# Designing a minibinder against a Xanthomonas immunity protein

The target is immunity protein 26 of a polymorphic toxin system from Xanthomonas.

Target sequence: MGDLISIPVDESRIAIGHVIDEGQELYLCVYQPLFGAHEGAPDLFGVEIALIARTGDELLWHGRWKVIGRQELPTNIPRPYHVVGTPDGLRLRTFDGKDVRAANEQDLIAYGYHFSVSNIKFSKVMRHIHGIEPYPDDYSKVTYGVSIKRSSLT

Starting binder: MDEEVRRVEQEVAAFVVAIGDDSVDMVLSALRKLQPVYREYLIVRAKYRRAVREKMSEATVKKWRLNMEELKGQARNIMENIREMMEYILKEHQ

Predicted structure:
Amino acid sequence: MGDLISIPVDESRIAIGHVIDEGQELYLCVYQPLFGAHEGAPDLFGVEIALIARTGDELLWHGRWKVIGRQELPTNIPRPYHVVGTPDGLRLRTFDGKDVRAANEQDLIAYGYHFSVSNIKFSKVMRHIHGIEPYPDDYSKVTYGVSIKRSSLT
Amino acid sequence: MDEEVRRVEQEVAAFVVAIGDDSVDMVLSALRKLQPVYREYLIVRAKYRRAVREKMSEATVKKWRLNMEELKGQARNIMENIREMMEYILKEHQ
């Protein structure tokens, strides 16, 4: 996909998100720096990624997030496996939902369950990372490093 | 879990009345994701309760319990997302 998304953080600054994939939900990464709200999209080649997670498209749909450009995606984007509970037991699934095998408790610990976050969580966590406001909960699941860990079979 | 789902549905209903414009669709979109997950939770909960009642092996009971807990986690994640979106929209309308 490759669209760049303006995510307002405060009165003068935005975070920039990069749409990696779309389907029923977006797969979105958010770059570590904040940017000026009235600047065009900078070249993001090599810029550190802070967050990556599945999310809805509600704020795009309602215009609170805006497309501000398009750029080639970073290389080696993680695509985590996940565990799904079904009436026939726990299953390990690829990022795209293809069945891999029966899952056990160790797989649930290693990969976690399928989740998505509200659009709002990205701005809340980015404000926290940049010292603008506190965040009382554990946000590790949306961090780039955790997603890398969950992208390999063990 | 049944009470948690009922409470969120009641909160959304009140929110829709209070806001009264098309921004409620952002919350309604998230709410529609909850029902399939809750339905699956109820199915797996029944299988777990049957395994306990019929005194199936520890491994079998544990399998259904973990399955049920995973679906409960998914439902709670969706309910958290609903509440975050409602909070955001309420702040916008102040």
């Amino acid at each position: 996909m490759g669209d760049l998304i303006s995510i307002p953080v405060d009165e003068s600054r935005i975070a920039i998100g990069h749409v990696i994939d779309e389907g029923q939900e977006l797969y979105l990464c958010v770059y570590q720096p904040l940017f000026g709200a009235h600047e065009g999209a900078p070249d993001l080649f090599g810029v550190e990624i802070a967050l990556i997670a599945r999310t809805g498209d509600e704020l795009l749909w309602h215009g609170r997030w805006k497309v501000i450009g398009r750029q080639e995606l970073p290389t080696n984007i993680p695509r985590p496996y996940h565990v799904v509970g079904t009436p026939d037991g726990l299953r390990l699934r690829t990022f795209d939902g293809k069945d891999v095998r029966a899952a056990n408790e160790q797989d649930l610990i290693a990969y976690g369950y399928h989740f998505s976050v509200s659009n709002i969580k990205f701005s809340k966590v980015m404000r926290h990372i940049h010292g603008i406001e506190p965040y009382p909960d554990d946000y590790s699941k949306v961090t780039y490093g955790v997603s890398i860990k969950r992208s390999s079979l063990t | 879990m049944d009470e948690e789902v009922r409470r969120v549905e009641q909160e959304v209903a009140a929110f829709v009345v209070a806001i009264g414009d098309d921004s409620v669709d952002m919350v309604l979109s998230a709410l529609r994701k909850l029902q399939p997950v809750y339905r699956e939770y109820l199915i797996v909960r029944a299988k777990y309760r049957r395994a306990v009642r019929e005194k199936m092996s520890e491994a079998t009971v544990k399998k259904w319990r973990l399955n049920m807990e995973e679906l409960k986690g998914q439902a709670r994640n969706i309910m958290e997302n609903i509440r975050e979106m409602m909070e955001y929209i309420l702040k916008e309308h102040q």

All structures and binding outcomes here are computational predictions, not laboratory measurements.

## Y88L

Problem: What happens when leucine replaces Tyr88 in helix 3 of the starting binder?

Solution: Y88L is predicted to bind more weakly. Tyr88 rests against the target's Arg64 and Ile120, while the shorter leucine reaches only Ile120, suggesting that the ring is useful for spanning both. A salt bridge from binder Glu84 to target Lys121 also disappears. The starting design remains the current lead.

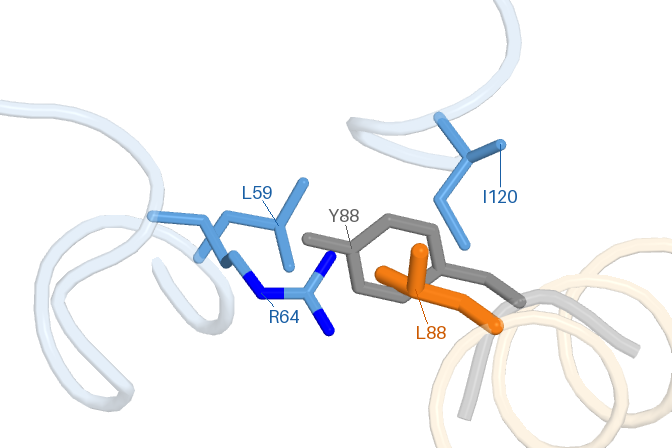
Y88L, with the old side chain in gray, the new one in orange, and target Leu59, Arg64 and Ile120 in blue. Dashes in these pictures mark polar contacts in a single prediction; the text counts only contacts that most of the models share.

## D22T+E84V

Problem: How does the binder fare with threonine for Asp22 in helix 2 and valine for Glu84 in helix 3?

Solution: D22T+E84V is expected to hurt and is set aside. Glu84 hydrogen-bonds to target Ser118 and forms salt bridges with target Lys121 and Lys124. Valine offers only a nonpolar contact with target Ile120. Position 22 gives up a faint touch on target His62. The lost polar network is the likelier cause, though the changes are not separated.

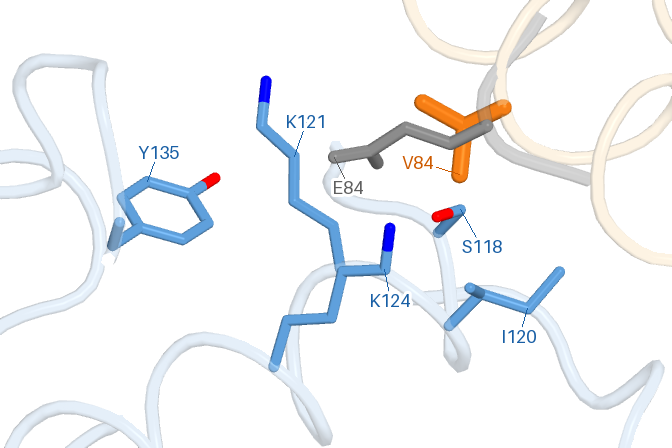
E84V beside target Ser118, Ile120, Lys121 and Lys124.

## K62H

Problem: What does histidine do in place of binder Lys62, in helix 3?

Solution: K62H leaves predicted affinity about the same. A salt bridge to target Glu105 becomes a hydrogen bond, so a polar partner may be enough here. The current lead keeps lysine.

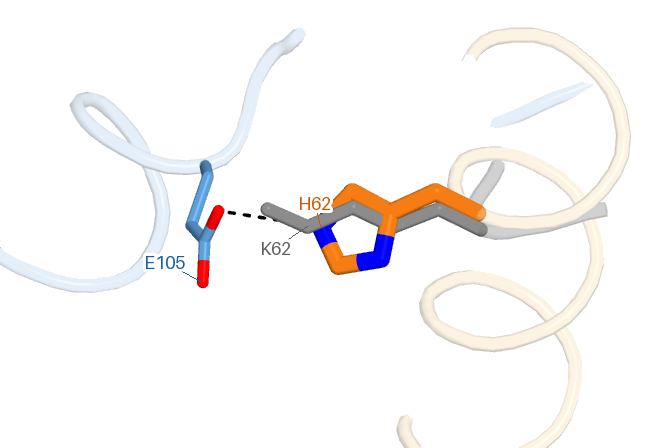
K62H next to target Glu105.

## K47H+N81E

Problem: What if binder Lys47 in helix 2 becomes histidine and Asn81 in helix 3 becomes glutamate?

Solution: Predicted affinity is lower with K47H+N81E, so neither change is kept. Asn81 hydrogen-bonds to the backbone of target Ser116 and Ser118. Glutamate loses those bonds and brings a negative charge near target Glu58, which probably repels it. His47 loses lysine's hydrogen bond to the backbone of target Pro87, and binder Glu40 and Ile43 also let go of that proline. Either change could be responsible.

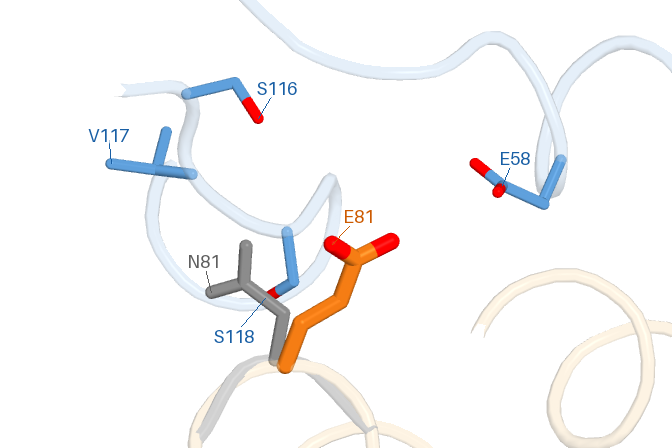
N81E with target Glu58, Ser116, Val117 and Ser118.

## M26Y

Problem: How does tyrosine compare with the binder's Met26, in helix 2?

Solution: M26Y is predicted to be harmful, and methionine stays. Met26 lies against target Glu58 and His62, and tyrosine adds target Trp61. Elsewhere, however, binder Glu40 and Ile43 lose target Pro87, and binder Leu71 loses target Gly85. The rigid ring may fit only by shifting the binder away from these residues.

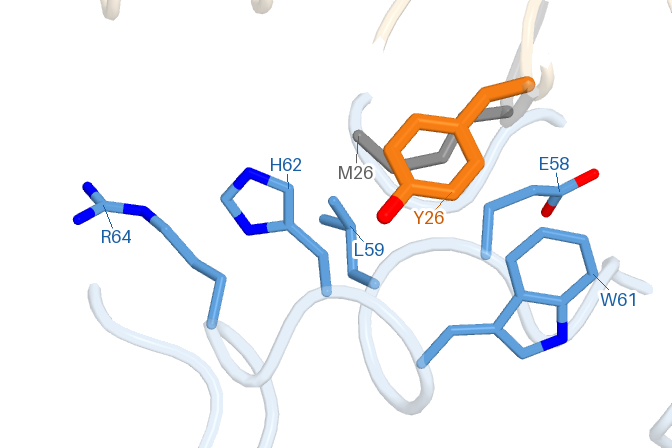
M26Y among target Glu58, Leu59, Trp61 and His62.

## D22T+N67T

Problem: What follows when threonine replaces both binder Asp22 and, in helix 3, Asn67?

Solution: The D22T+N67T candidate is predicted to bind more tightly and becomes the current lead. Like asparagine, Thr67 sits against target Gly85, Gly89 and Leu90, but its hydrogen bond moves from the backbone of target Thr86 to that of Leu90. Binder Trp64 also gains contact with Gly89. Position 22 only grazes target His62 before and after, so a snugger fit at 67 is the more plausible explanation, though it is not tested alone.

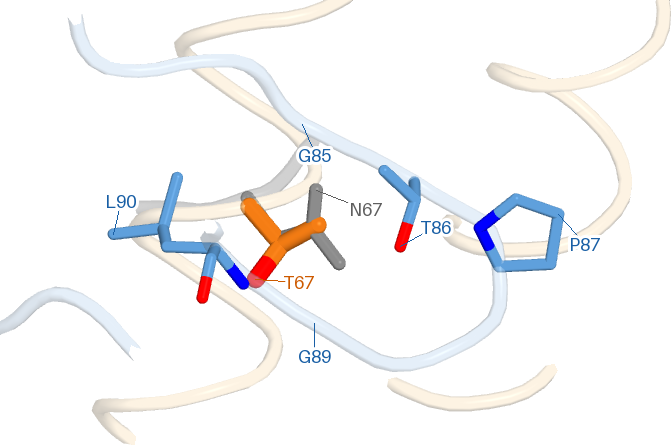
N67T with target Gly85, Thr86, Gly89 and Leu90.

## E70Q+E80L

Problem: What is the effect of replacing two glutamates on binder helix 3 with glutamine and leucine?

Solution: E70Q+E80L is predicted to be harmless but offers no gain, leaving the current lead in place. Gln70 preserves the hydrogen bond to the backbone of target Gly85 and the contacts with target Val84, Leu90 and Tyr113. Leu80 gives up a salt bridge to target Lys121 and hardly reaches it. Neither charge appears essential.

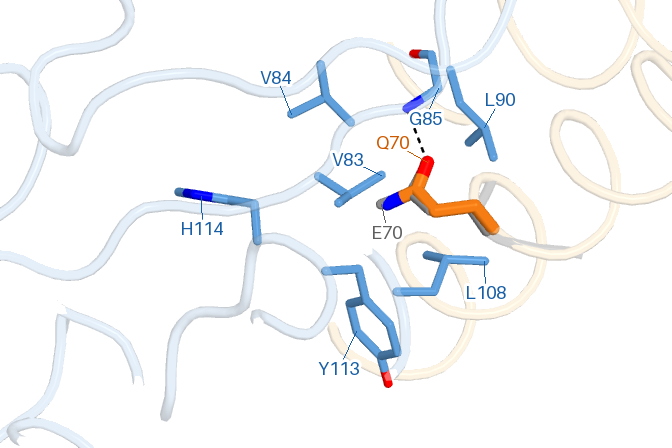
E70Q among target Val84, Gly85, Leu90 and Tyr113.

## M26T

Problem: How does a small, polar threonine serve in place of binder Met26?

Solution: M26T lowers predicted affinity and is dropped. In the current lead, Met26 touches target Glu58, Leu59 and His62, whereas threonine meets only Glu58 and Trp61. Binder Met85 also loses target Ile120. Taken with the tyrosine result, this suggests that the target helix suits a long, flexible, nonpolar side chain.

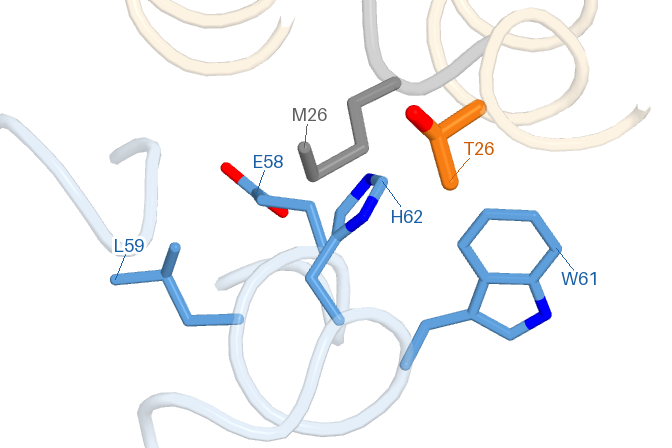
M26T facing target Glu58, Leu59, Trp61 and His62.

## L71S+Y88D

Problem: What happens with serine for Leu71 and aspartate for Tyr88, both on binder helix 3?

Solution: L71S+Y88D is predicted to bind far more weakly and is discarded. In the current lead, Leu71 covers target Gly85 and Tyr88 leans on target Ile120. The candidate cannot be placed reliably on the target, so its contacts are unknown. Swapping two large side chains for small polar ones probably removes too much packing, but their separate shares are unclear.

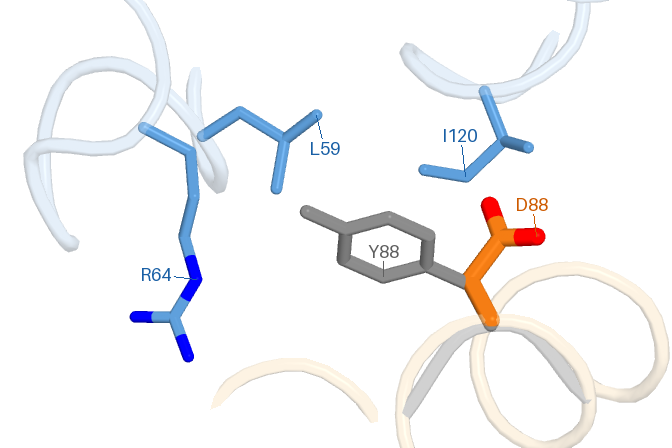
Y88D, superimposed on the earlier design's pose, near target Leu59, Arg64 and Ile120.

## E70V

Problem: What does valine do in place of binder Glu70?

Solution: E70V is expected to help, and it joins the current lead. Glutamate hydrogen-bonds to the backbone of target Gly85 but lies among the largely nonpolar target residues Val84, Leu90 and Tyr113. Valine keeps these three and adds target Leu108, while binder Gln74 takes over bonding to Gly85. A hydrophobic side chain seems to suit this patch, even though binder Thr67 loses its hydrogen bond to Leu90.

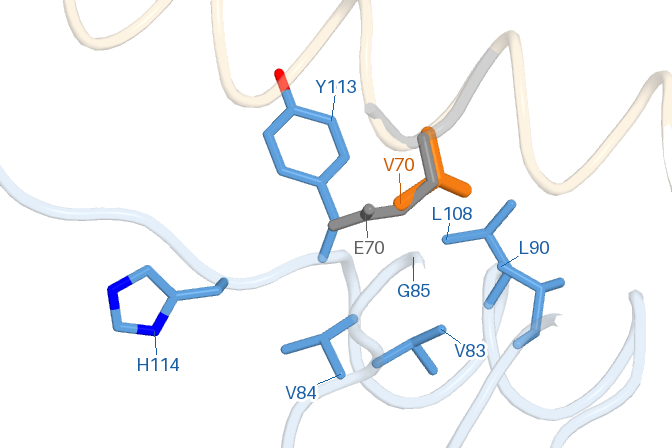
E70V among target Val84, Leu90, Leu108 and Tyr113.

## A30I+E40D

Problem: What comes of enlarging Ala30 to isoleucine and shortening Glu40 to aspartate on binder helix 2?

Solution: Predicted affinity is higher with A30I+E40D, and both changes are carried forward. Alanine scarcely reaches target Glu58, while isoleucine settles against it. Position 40 touches target Pro87 with either acid. Binder Val44 now meets Pro87 too, binder Met85 reaches target Leu59, and the backbone of binder Thr22 hydrogen-bonds to target His62. The binder may be seated more closely, but neither change can take sole credit.

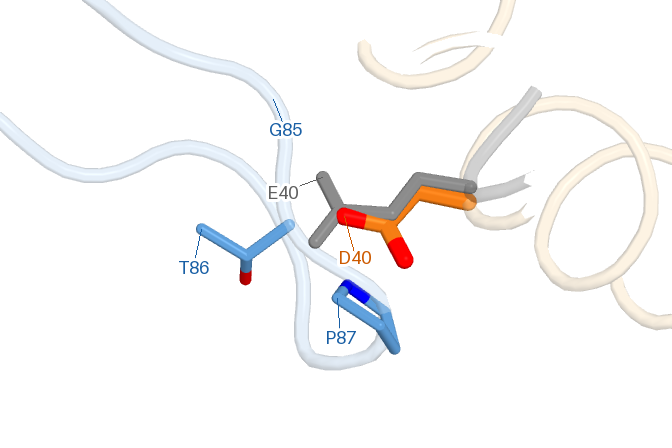
E40D beside target Gly85, Thr86 and Pro87.

## V8A+T22D

Problem: What if binder Val8 in helix 1 becomes alanine and Thr22 returns to aspartate?

Solution: V8A+T22D is expected to make little difference, so the current lead stands. Position 8 has no lasting contact with the target in either form. Asp22 loses the backbone hydrogen bond to target His62 and merely brushes it, which suggests that this bond contributes little.

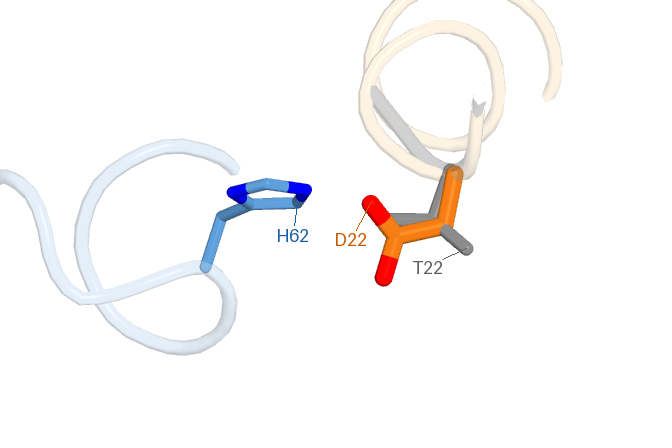
T22D next to target His62.

## E80Q

Problem: How does glutamine compare with binder Glu80?

Solution: E80Q is predicted to be neutral and is not adopted. The salt bridge to target Lys121 fades to a marginal contact, and binder Glu84 loses its bridge to target Lys124. As with the candidate carrying leucine here, the charge at 80 looks dispensable.

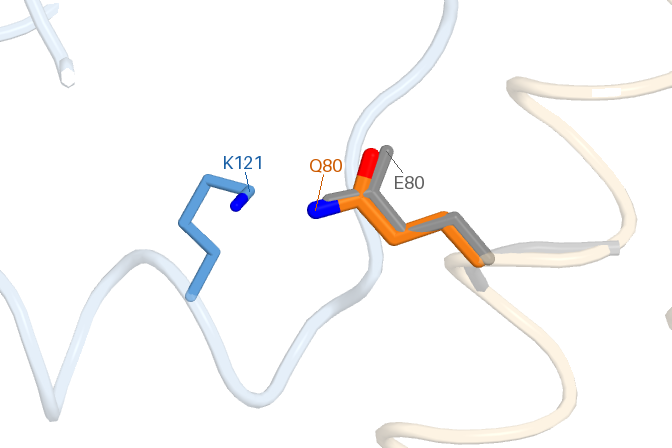
E80Q beside target Lys121.

## S23N+N77H

Problem: How does the binder respond to asparagine for Ser23 in helix 2 and histidine for Asn77 in helix 3?

Solution: With S23N+N77H, predicted affinity is essentially unchanged, as is the current lead. Asn23 hydrogen-bonds to target Arg64, which serine only skims. His77 keeps contact with target Phe115, adds target Tyr113, and trades a hydrogen bond to the target's Ser116 backbone for one to its Lys141. Losses may offset these gains, since binder Val70 leaves target Val84 and binder Tyr88 leaves Arg64.

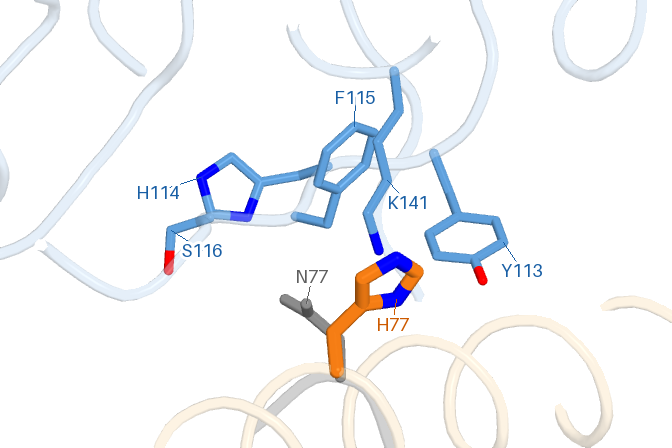
N77H with target Tyr113, Phe115, Ser116 and Lys141.

## T22P+K47N

Problem: What results from proline for Thr22 and asparagine for Lys47 on binder helix 2?

Solution: T22P+K47N is predicted to bind about as tightly as the current lead and does not replace it. Pro22 loses the backbone hydrogen bond to target His62. Asn47 loses lysine's bond to the backbone of target Pro87 and only just reaches that residue. Both bonds seem optional, hinting that N81E is the costlier half of K47H+N81E.

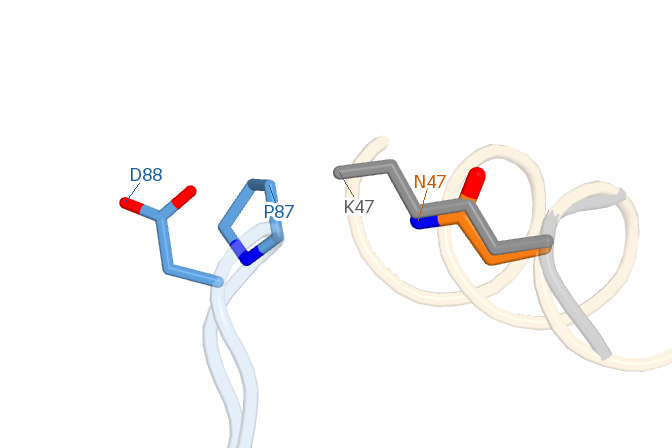
K47N near target Pro87 and Asp88.

## What this target wants from a binder

The best design carries D22T+A30I+E40D+N67T+E70V. It is predicted to bind far more tightly than the start, with a confidently modelled interface.

Final binder: MDEEVRRVEQEVAAFVVAIGDTSVDMVLSILRKLQPVYRDYLIVRAKYRRAVREKMSEATVKKWRLTMEVLKGQARNIMENIREMMEYILKEHQ

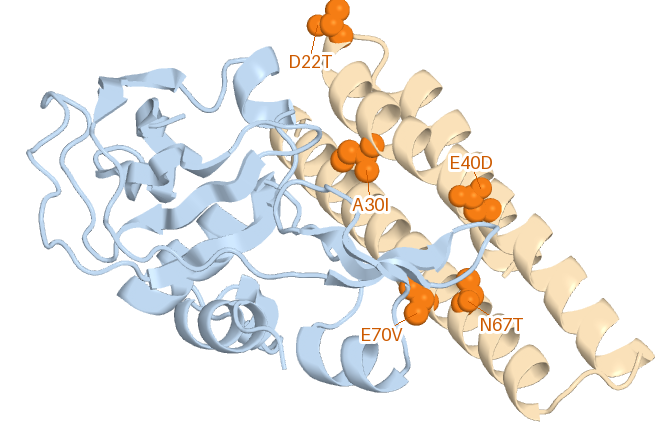
The whole final complex, with the target in pale blue, the binder in pale orange and side chains that differ from the start as orange spheres.

Binder helices 2 and 3 carry the interface. Single changes give the clearest guidance: the predictions favor a compact hydrophobic residue at 70 against target Val84, Leu90, Leu108 and Tyr113, flexible methionine at 26 along the target helix from Glu58 to His62, and tyrosine at 88 across target Arg64 and Ile120.

Paired changes are less decisive. They favor threonine at 67 and leucine at 71 against the target's Gly85 to Leu90 stretch, and isoleucine at 30 together with aspartate at 40. They also support keeping a neutral amide at 81 for the backbone of target Ser116, and an acid at 84 for target Ser118, Lys121 and Lys124. Binder positions 8, 22, 23, 47, 62, 77 and 80 each tolerate at least one alternative.

The predictions argue against tyrosine or threonine at 26, a smaller residue at 88 and, more tentatively, serine at 71, valine at 84 or a negative charge at 81 beside target Glu58. Overall, they favor side chains that match the shape and polarity of the target surface while leaving the rest of the interface seated.